# Tuning a minibinder against an AraC-type domain

The target is an AraC-type arabinose-binding/dimerisation domain-containing protein, possibly just one domain of it: MKFYKIDQSVDVVETPVEERGRLIRHLHLAKGKEIPEHKADALVTVVCLEGKVNFTALGETVQMLPGTFLTMEPNELHSLYGVEESHVLVIQQLIY

The starting design is an 83-residue minibinder: DYLVITFVPKDRSDLIIFMMIVLDRYRSYLARRRAGEASRRRRREVEAALEELEKAIAKFRDDPKLYSLAREFYENVRRRLEQ

The binder's first helix lies across the target's strands and loops. Here the target offers nonpolar side chains (Val12, Leu27, Ile35), charged ones (Asp11, Glu18, Arg25, Lys33, Asp41) and a tail running from Leu94 to Tyr96.

Every structure and outcome here is a computer prediction, with nothing measured. All substitutions are in the binder, and each step is compared with the working design, the best one so far.

## 1. p.Ser28Gly

Ser28, in the first helix, hydrogen-bonds to target Asp41 and Tyr96. With glycine there, computed binding goes up, and the substitution is kept.

Gly28 only grazes the target, but binder Arg27 and Ala31 now rest against target Leu94, and Arg27 hydrogen-bonds to target Gln92. Removing the side chain probably lets the helix settle closer.

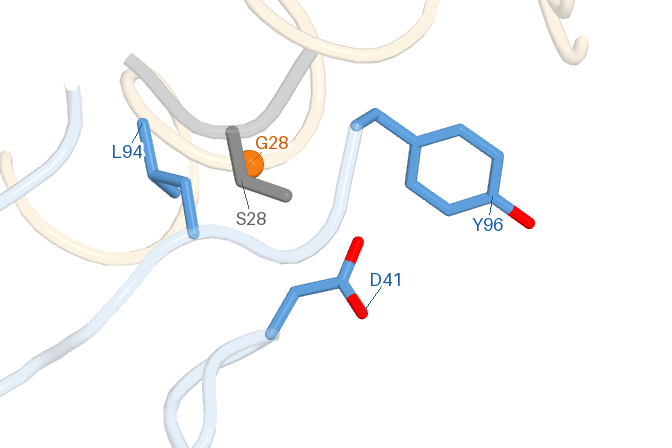
p.Ser28Gly near target Asp41, Leu94 and Tyr96, with the old side chain gray, the new residue orange and the target blue. Throughout, dashed lines are the polar contacts of just the one model drawn; the text counts only contacts that most of the models share.

## 2. p.Arg32Lys + p.Arg42Ala

Both arginines form salt bridges with target Asp41, and Arg32 also hydrogen-bonds to target Tyr96. The result is a large predicted loss, and the pair is dropped.

No reliable binding arrangement emerges. Weaker pairing with Asp41 is a plausible cause, though the two effects cannot be separated.

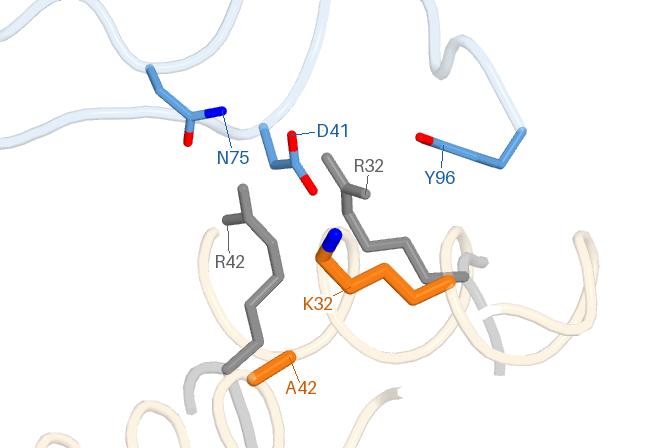
p.Arg32Lys + p.Arg42Ala laid onto the earlier pose, with target Asp41, Asn75 and Tyr96.

## 3. p.Ala35Val

Ala35, late in the first helix, sits against target Tyr96. Valine is expected to reduce affinity, so alanine stays.

Val35 finds no lasting partner, and binder Arg32 and Glu37 lose hold of Tyr96. A side chain branching so near the backbone may displace the target's tail.

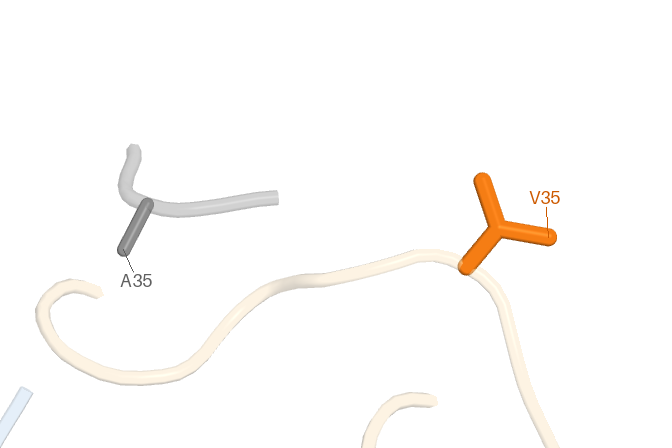
p.Ala35Val, with the old binder laid onto the new pose and no target residue near enough to draw.

## 4. p.Asp1Ser + p.Ser13Tyr

Asp1 just brushes target Lys39, while Ser13 hydrogen-bonds to target Lys33. Computed binding is essentially unchanged, and neither is kept.

Ser1 has no consistent contact. Tyr13 lies against target Val12 and Lys33 and hydrogen-bonds to the backbone of target His28, perhaps just replacing what serine supplied.

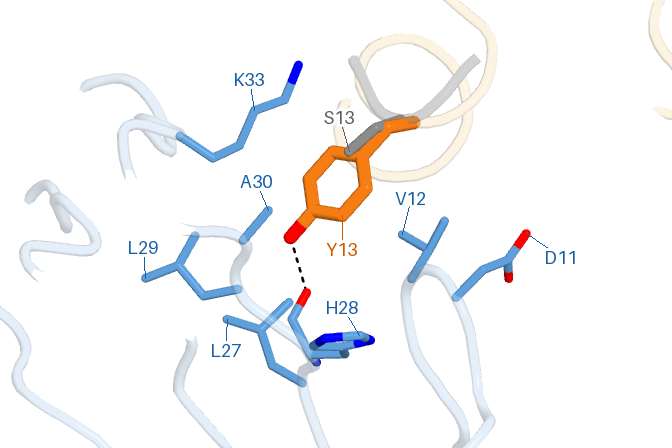
p.Ser13Tyr among target Val12, His28, Lys33 and their neighbors.

## 5. p.Ser13Ala + p.Phe18Leu

Ser13 again gives up its bond to target Lys33, while Phe18 has no regular target partner. Computed binding goes down sharply, and both are discarded.

The complex cannot be placed with confidence. Alanine's side chain cannot hydrogen-bond, but losing Phe18 could also disturb the binder's own packing.

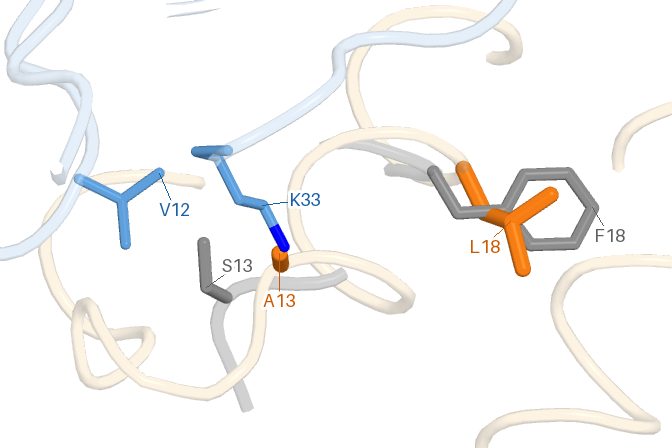
p.Ser13Ala + p.Phe18Leu laid onto the earlier pose, with target Val12 and Lys33.

## 6. p.Ala31Trp

Ala31 nestles against target Leu94. Tryptophan brings a predicted loss and is set aside.

Trp31 reaches target Arg20, Gly21 and Leu94 and hydrogen-bonds to the backbone of target Ile95. However, binder Arg27 leaves Leu94 and Arg32 loses its bond to Tyr96. The large ring seems to gain contacts at its neighbors' expense.

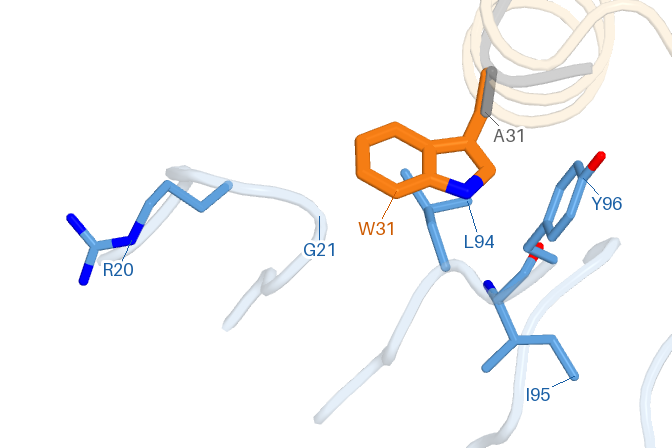
p.Ala31Trp beside target Arg20, Gly21, Leu94, Ile95 and Tyr96.

## 7. p.Leu3His + p.Ile17Phe

Leu3, in the opening loop, makes no persistent target contact. Ile17, in the first helix, touches target Val12, Lys33 and Ile35. The pair is expected to enhance affinity and joins the working design.

His3 meets target Leu77, while Phe17 keeps isoleucine's partners and adds target Leu29. The ring plausibly fills this nonpolar patch better, though either substitution could be responsible.

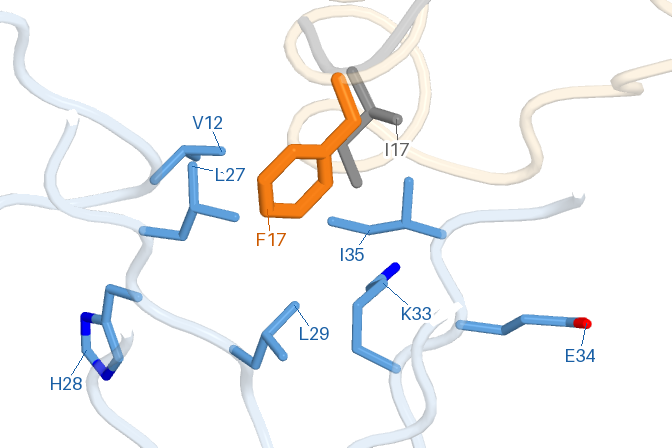
p.Ile17Phe amid target Val12, Leu27, Leu29, Lys33 and Ile35.

## 8. p.Phe17Met + p.Arg27Ile

Phe17 covers that patch, while Arg27 lies along target Leu23 and forms a salt bridge with target Glu18. This is a predicted loss, so both residues stay as they were.

Met17 touches target Val12, Leu27 and Ile35 but misses Leu29 and Lys33. Ile27 touches only target Leu94. Reduced coverage and the missing charge pair may both contribute.

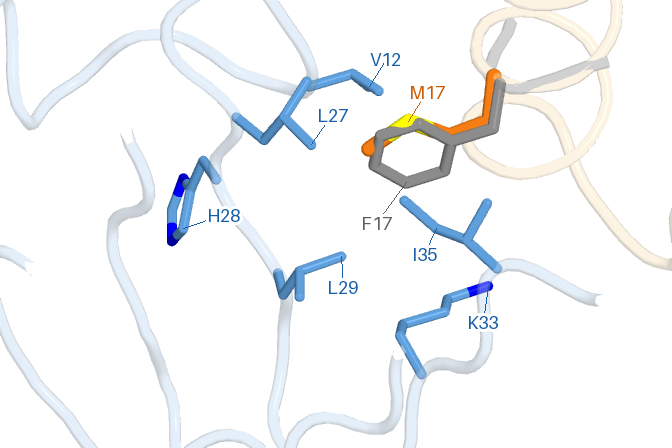
p.Phe17Met with target Val12, Leu27, Leu29, Lys33 and Ile35.

## 9. p.Asp24Tyr + p.Gly28Val

Asp24 pairs with target Arg25 and hydrogen-bonds to target Gln92. One turn along, Gly28 skims target Asp41 and Leu94. A steep predicted loss follows, and neither is retained.

No dependable pose is found. Both replacements add bulk where the helix runs close to the target, so crowding is a reasonable guess.

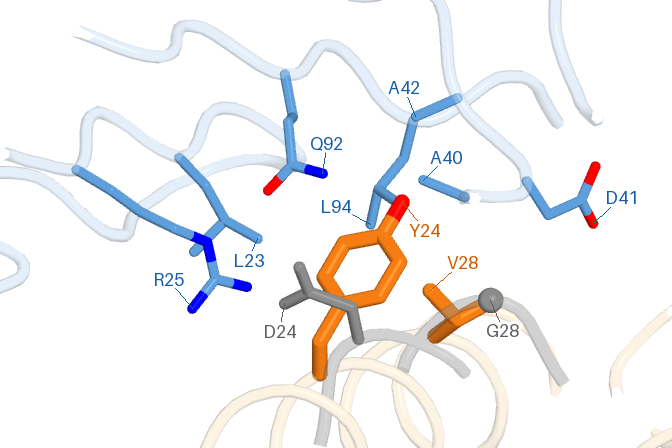
p.Asp24Tyr + p.Gly28Val near target Arg25, Asp41, Gln92 and Leu94.

## 10. p.Asp24Gln + p.Arg42Thr

Asp24 holds target Arg25 and Gln92, and Arg42, from the second helix, holds target Asp41. Computed binding goes down, leaving the working design as it was.

Gln24 keeps only the Gln92 bond, and Thr42 has no stable partner. Losing the links to Arg25 and Asp41 probably costs something, in unknown proportions.

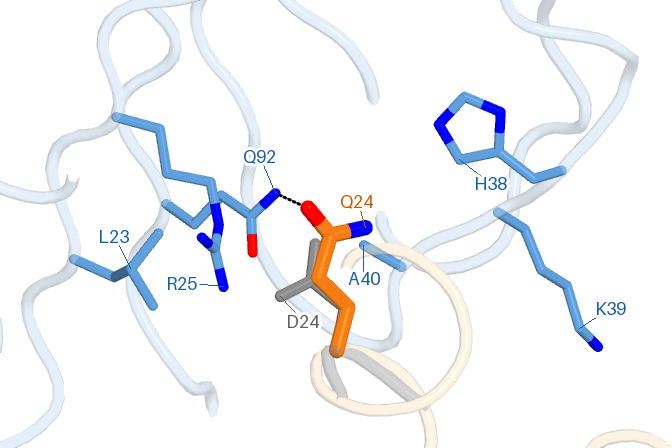
p.Asp24Gln near target Leu23, Arg25, His38 and Gln92.

## 11. p.Leu23Asp + p.Ala35Arg

Binder Leu23 scarcely reaches target Arg25, and Ala35 rests on target Tyr96. Together the substitutions give a predicted gain and are carried forward.

Asp23 forms a salt bridge with target Arg25. Arg35 lies against target Ile95 and hydrogen-bonds to the backbone of Leu94, a reach that valine lacked. These additions apparently outweigh some lost packing on Tyr96, though neither is tested alone.

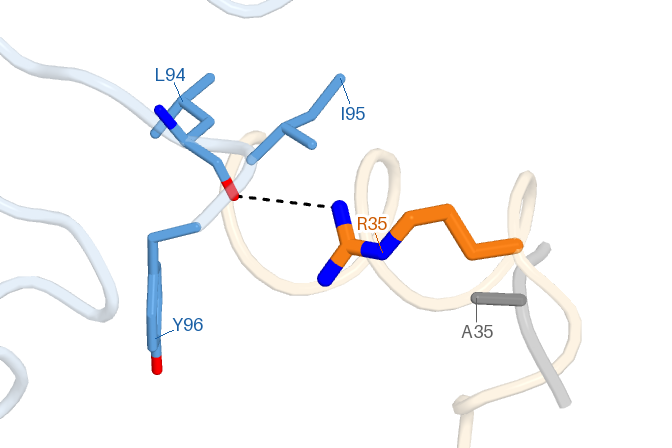
p.Ala35Arg beside target Leu94, Ile95 and Tyr96.

## 12. p.Arg12Lys

Arg12, early in the first helix, forms a salt bridge with target Asp11. Lysine leaves computed binding about level, and arginine remains.

Lys12 makes the same bridge, suggesting that either positive side chain will do.

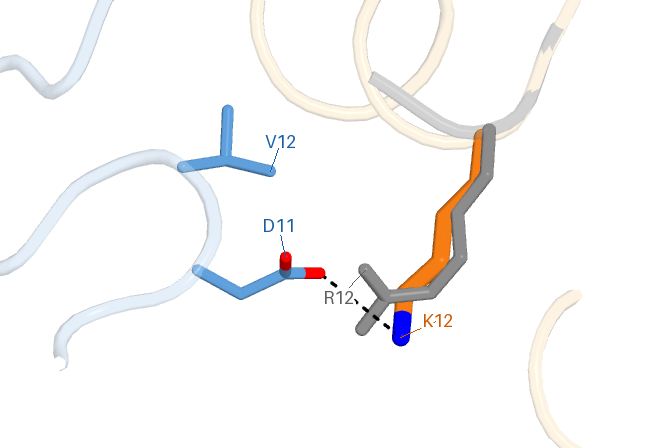
p.Arg12Lys next to target Asp11 and Val12.

## 13. p.Arg32Phe + p.Arg44Leu

Arg32 links target Asp41 and Tyr96, while Arg44, in the second helix, has no lasting target contact. The pair is expected to reduce affinity greatly and is dropped.

Phe32 only grazes Tyr96, Leu44 finds no partner, and binder Arg35 loses its bond to the Leu94 backbone. As in step 2, suspicion falls on losing Arg32, although a second substitution clouds both cases.

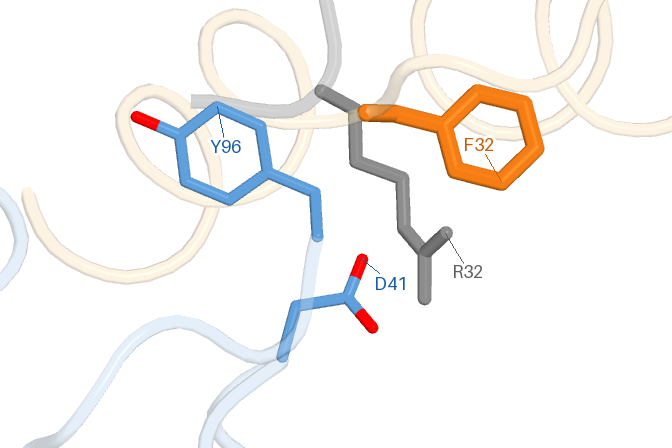
p.Arg32Phe with target Asp41 and Tyr96.

## 14. p.Asp24Asn

Asp24 bridges to target Arg25 and hydrogen-bonds to target Gln92. With asparagine, the prediction holds steady, and aspartate stays.

Asn24 hydrogen-bonds to both partners, whereas glutamine kept just one. Length and hydrogen bonding may matter more than charge here, at least with binder Asp23 now pairing with Arg25.

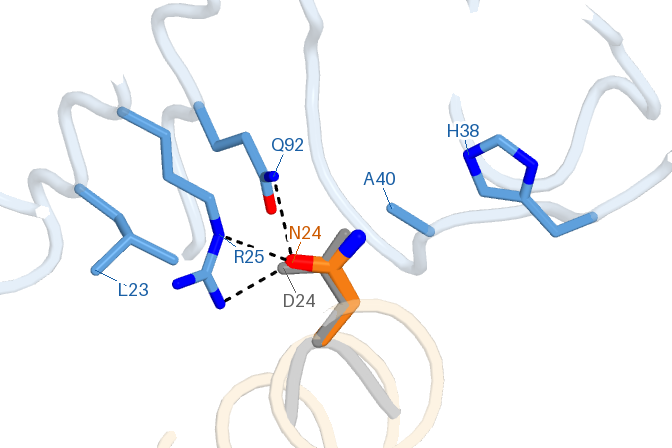
p.Asp24Asn near target Arg25, His38 and Gln92.

## 15. p.Ser13Ala + p.Asp23Glu

Ser13 touches target Val12 and hydrogen-bonds to target Lys33, while Asp23 pairs with target Arg25. The outcome is a predicted loss, and neither is adopted.

Ala13 retains only the Val12 contact. Glu23 keeps its salt bridge but comes near the similarly negative target Glu18. Repulsion, the missing hydrogen bond or both could explain the decline.

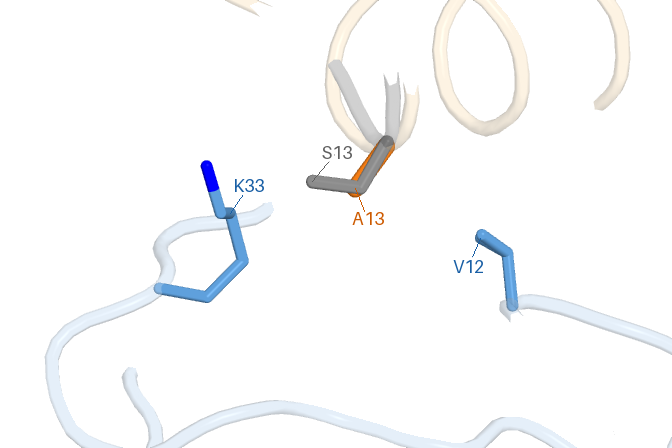
p.Ser13Ala beside target Val12 and Lys33.

## 16. p.Ile16Glu + p.Ala31Leu

Ile16 leans on target Val12, and Ala31 on target Leu94. Computed binding shows no clear change, so the pair is not kept.

Glu16 still touches Val12 but approaches the negative target Asp11, and Leu31 shifts to target Ile95. The binder's opening loop gains hydrogen bonds while His3 loses its contacts and Arg32 its bond to Tyr96. These effects may roughly cancel.

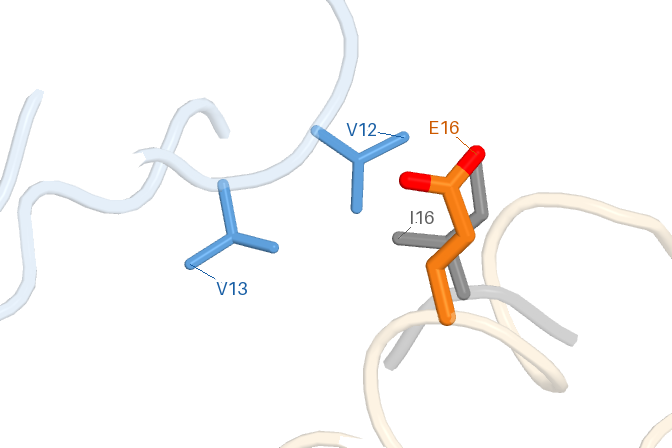
p.Ile16Glu with target Val12 and Val13.

## The final design

The best design comes from step 11 and carries p.Leu3His + p.Ile17Phe + p.Leu23Asp + p.Ser28Gly + p.Ala35Arg. It shows a large predicted gain over the start, with a confidently modelled interface.

Its sequence is: DYHVITFVPKDRSDLIFFMMIVDDRYRGYLARRRRGEASRRRRREVEAALEELEKAIAKFRDDPKLYSLAREFYENVRRRLEQ

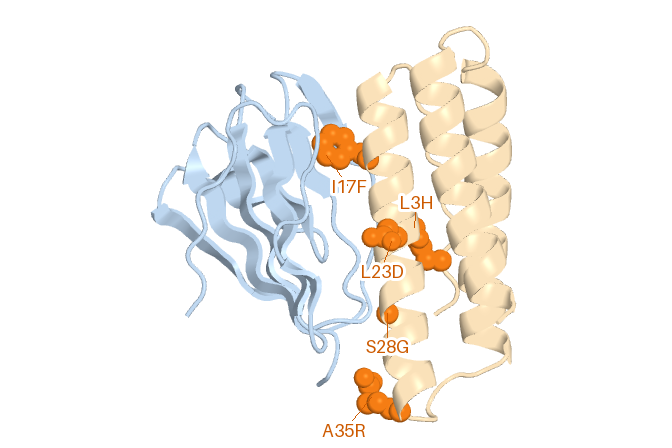
The final complex, with the target pale blue, the binder pale orange and side chains that differ from the start as orange spheres.

## What this target wants

The predictions favor a helix that matches the changing chemistry along the site. At one end, they favor phenylalanine at binder position 17 over target Val12, Leu29 and Ile35, a hydrogen-bonding side chain at 13, and a positive one at 12 facing target Asp11.

In the middle, they favor short polar side chains toward target Arg25: aspartate at 23, and aspartate or asparagine at 24. Glycine at 28, the only improvement isolated by a single substitution, appears to allow a close approach.

Arginines complete the favored pattern, with 27 facing target Glu18, 32 and 42 facing target Asp41, and 35 reaching the target's tail. Support for these comes from paired substitutions, so their individual worth is less certain.

The predictions argue against tryptophan at 31 and valine at 35. More tentatively, they discourage bulk at 24 and 28, a longer acid at 23, and removing the arginines around target Asp41.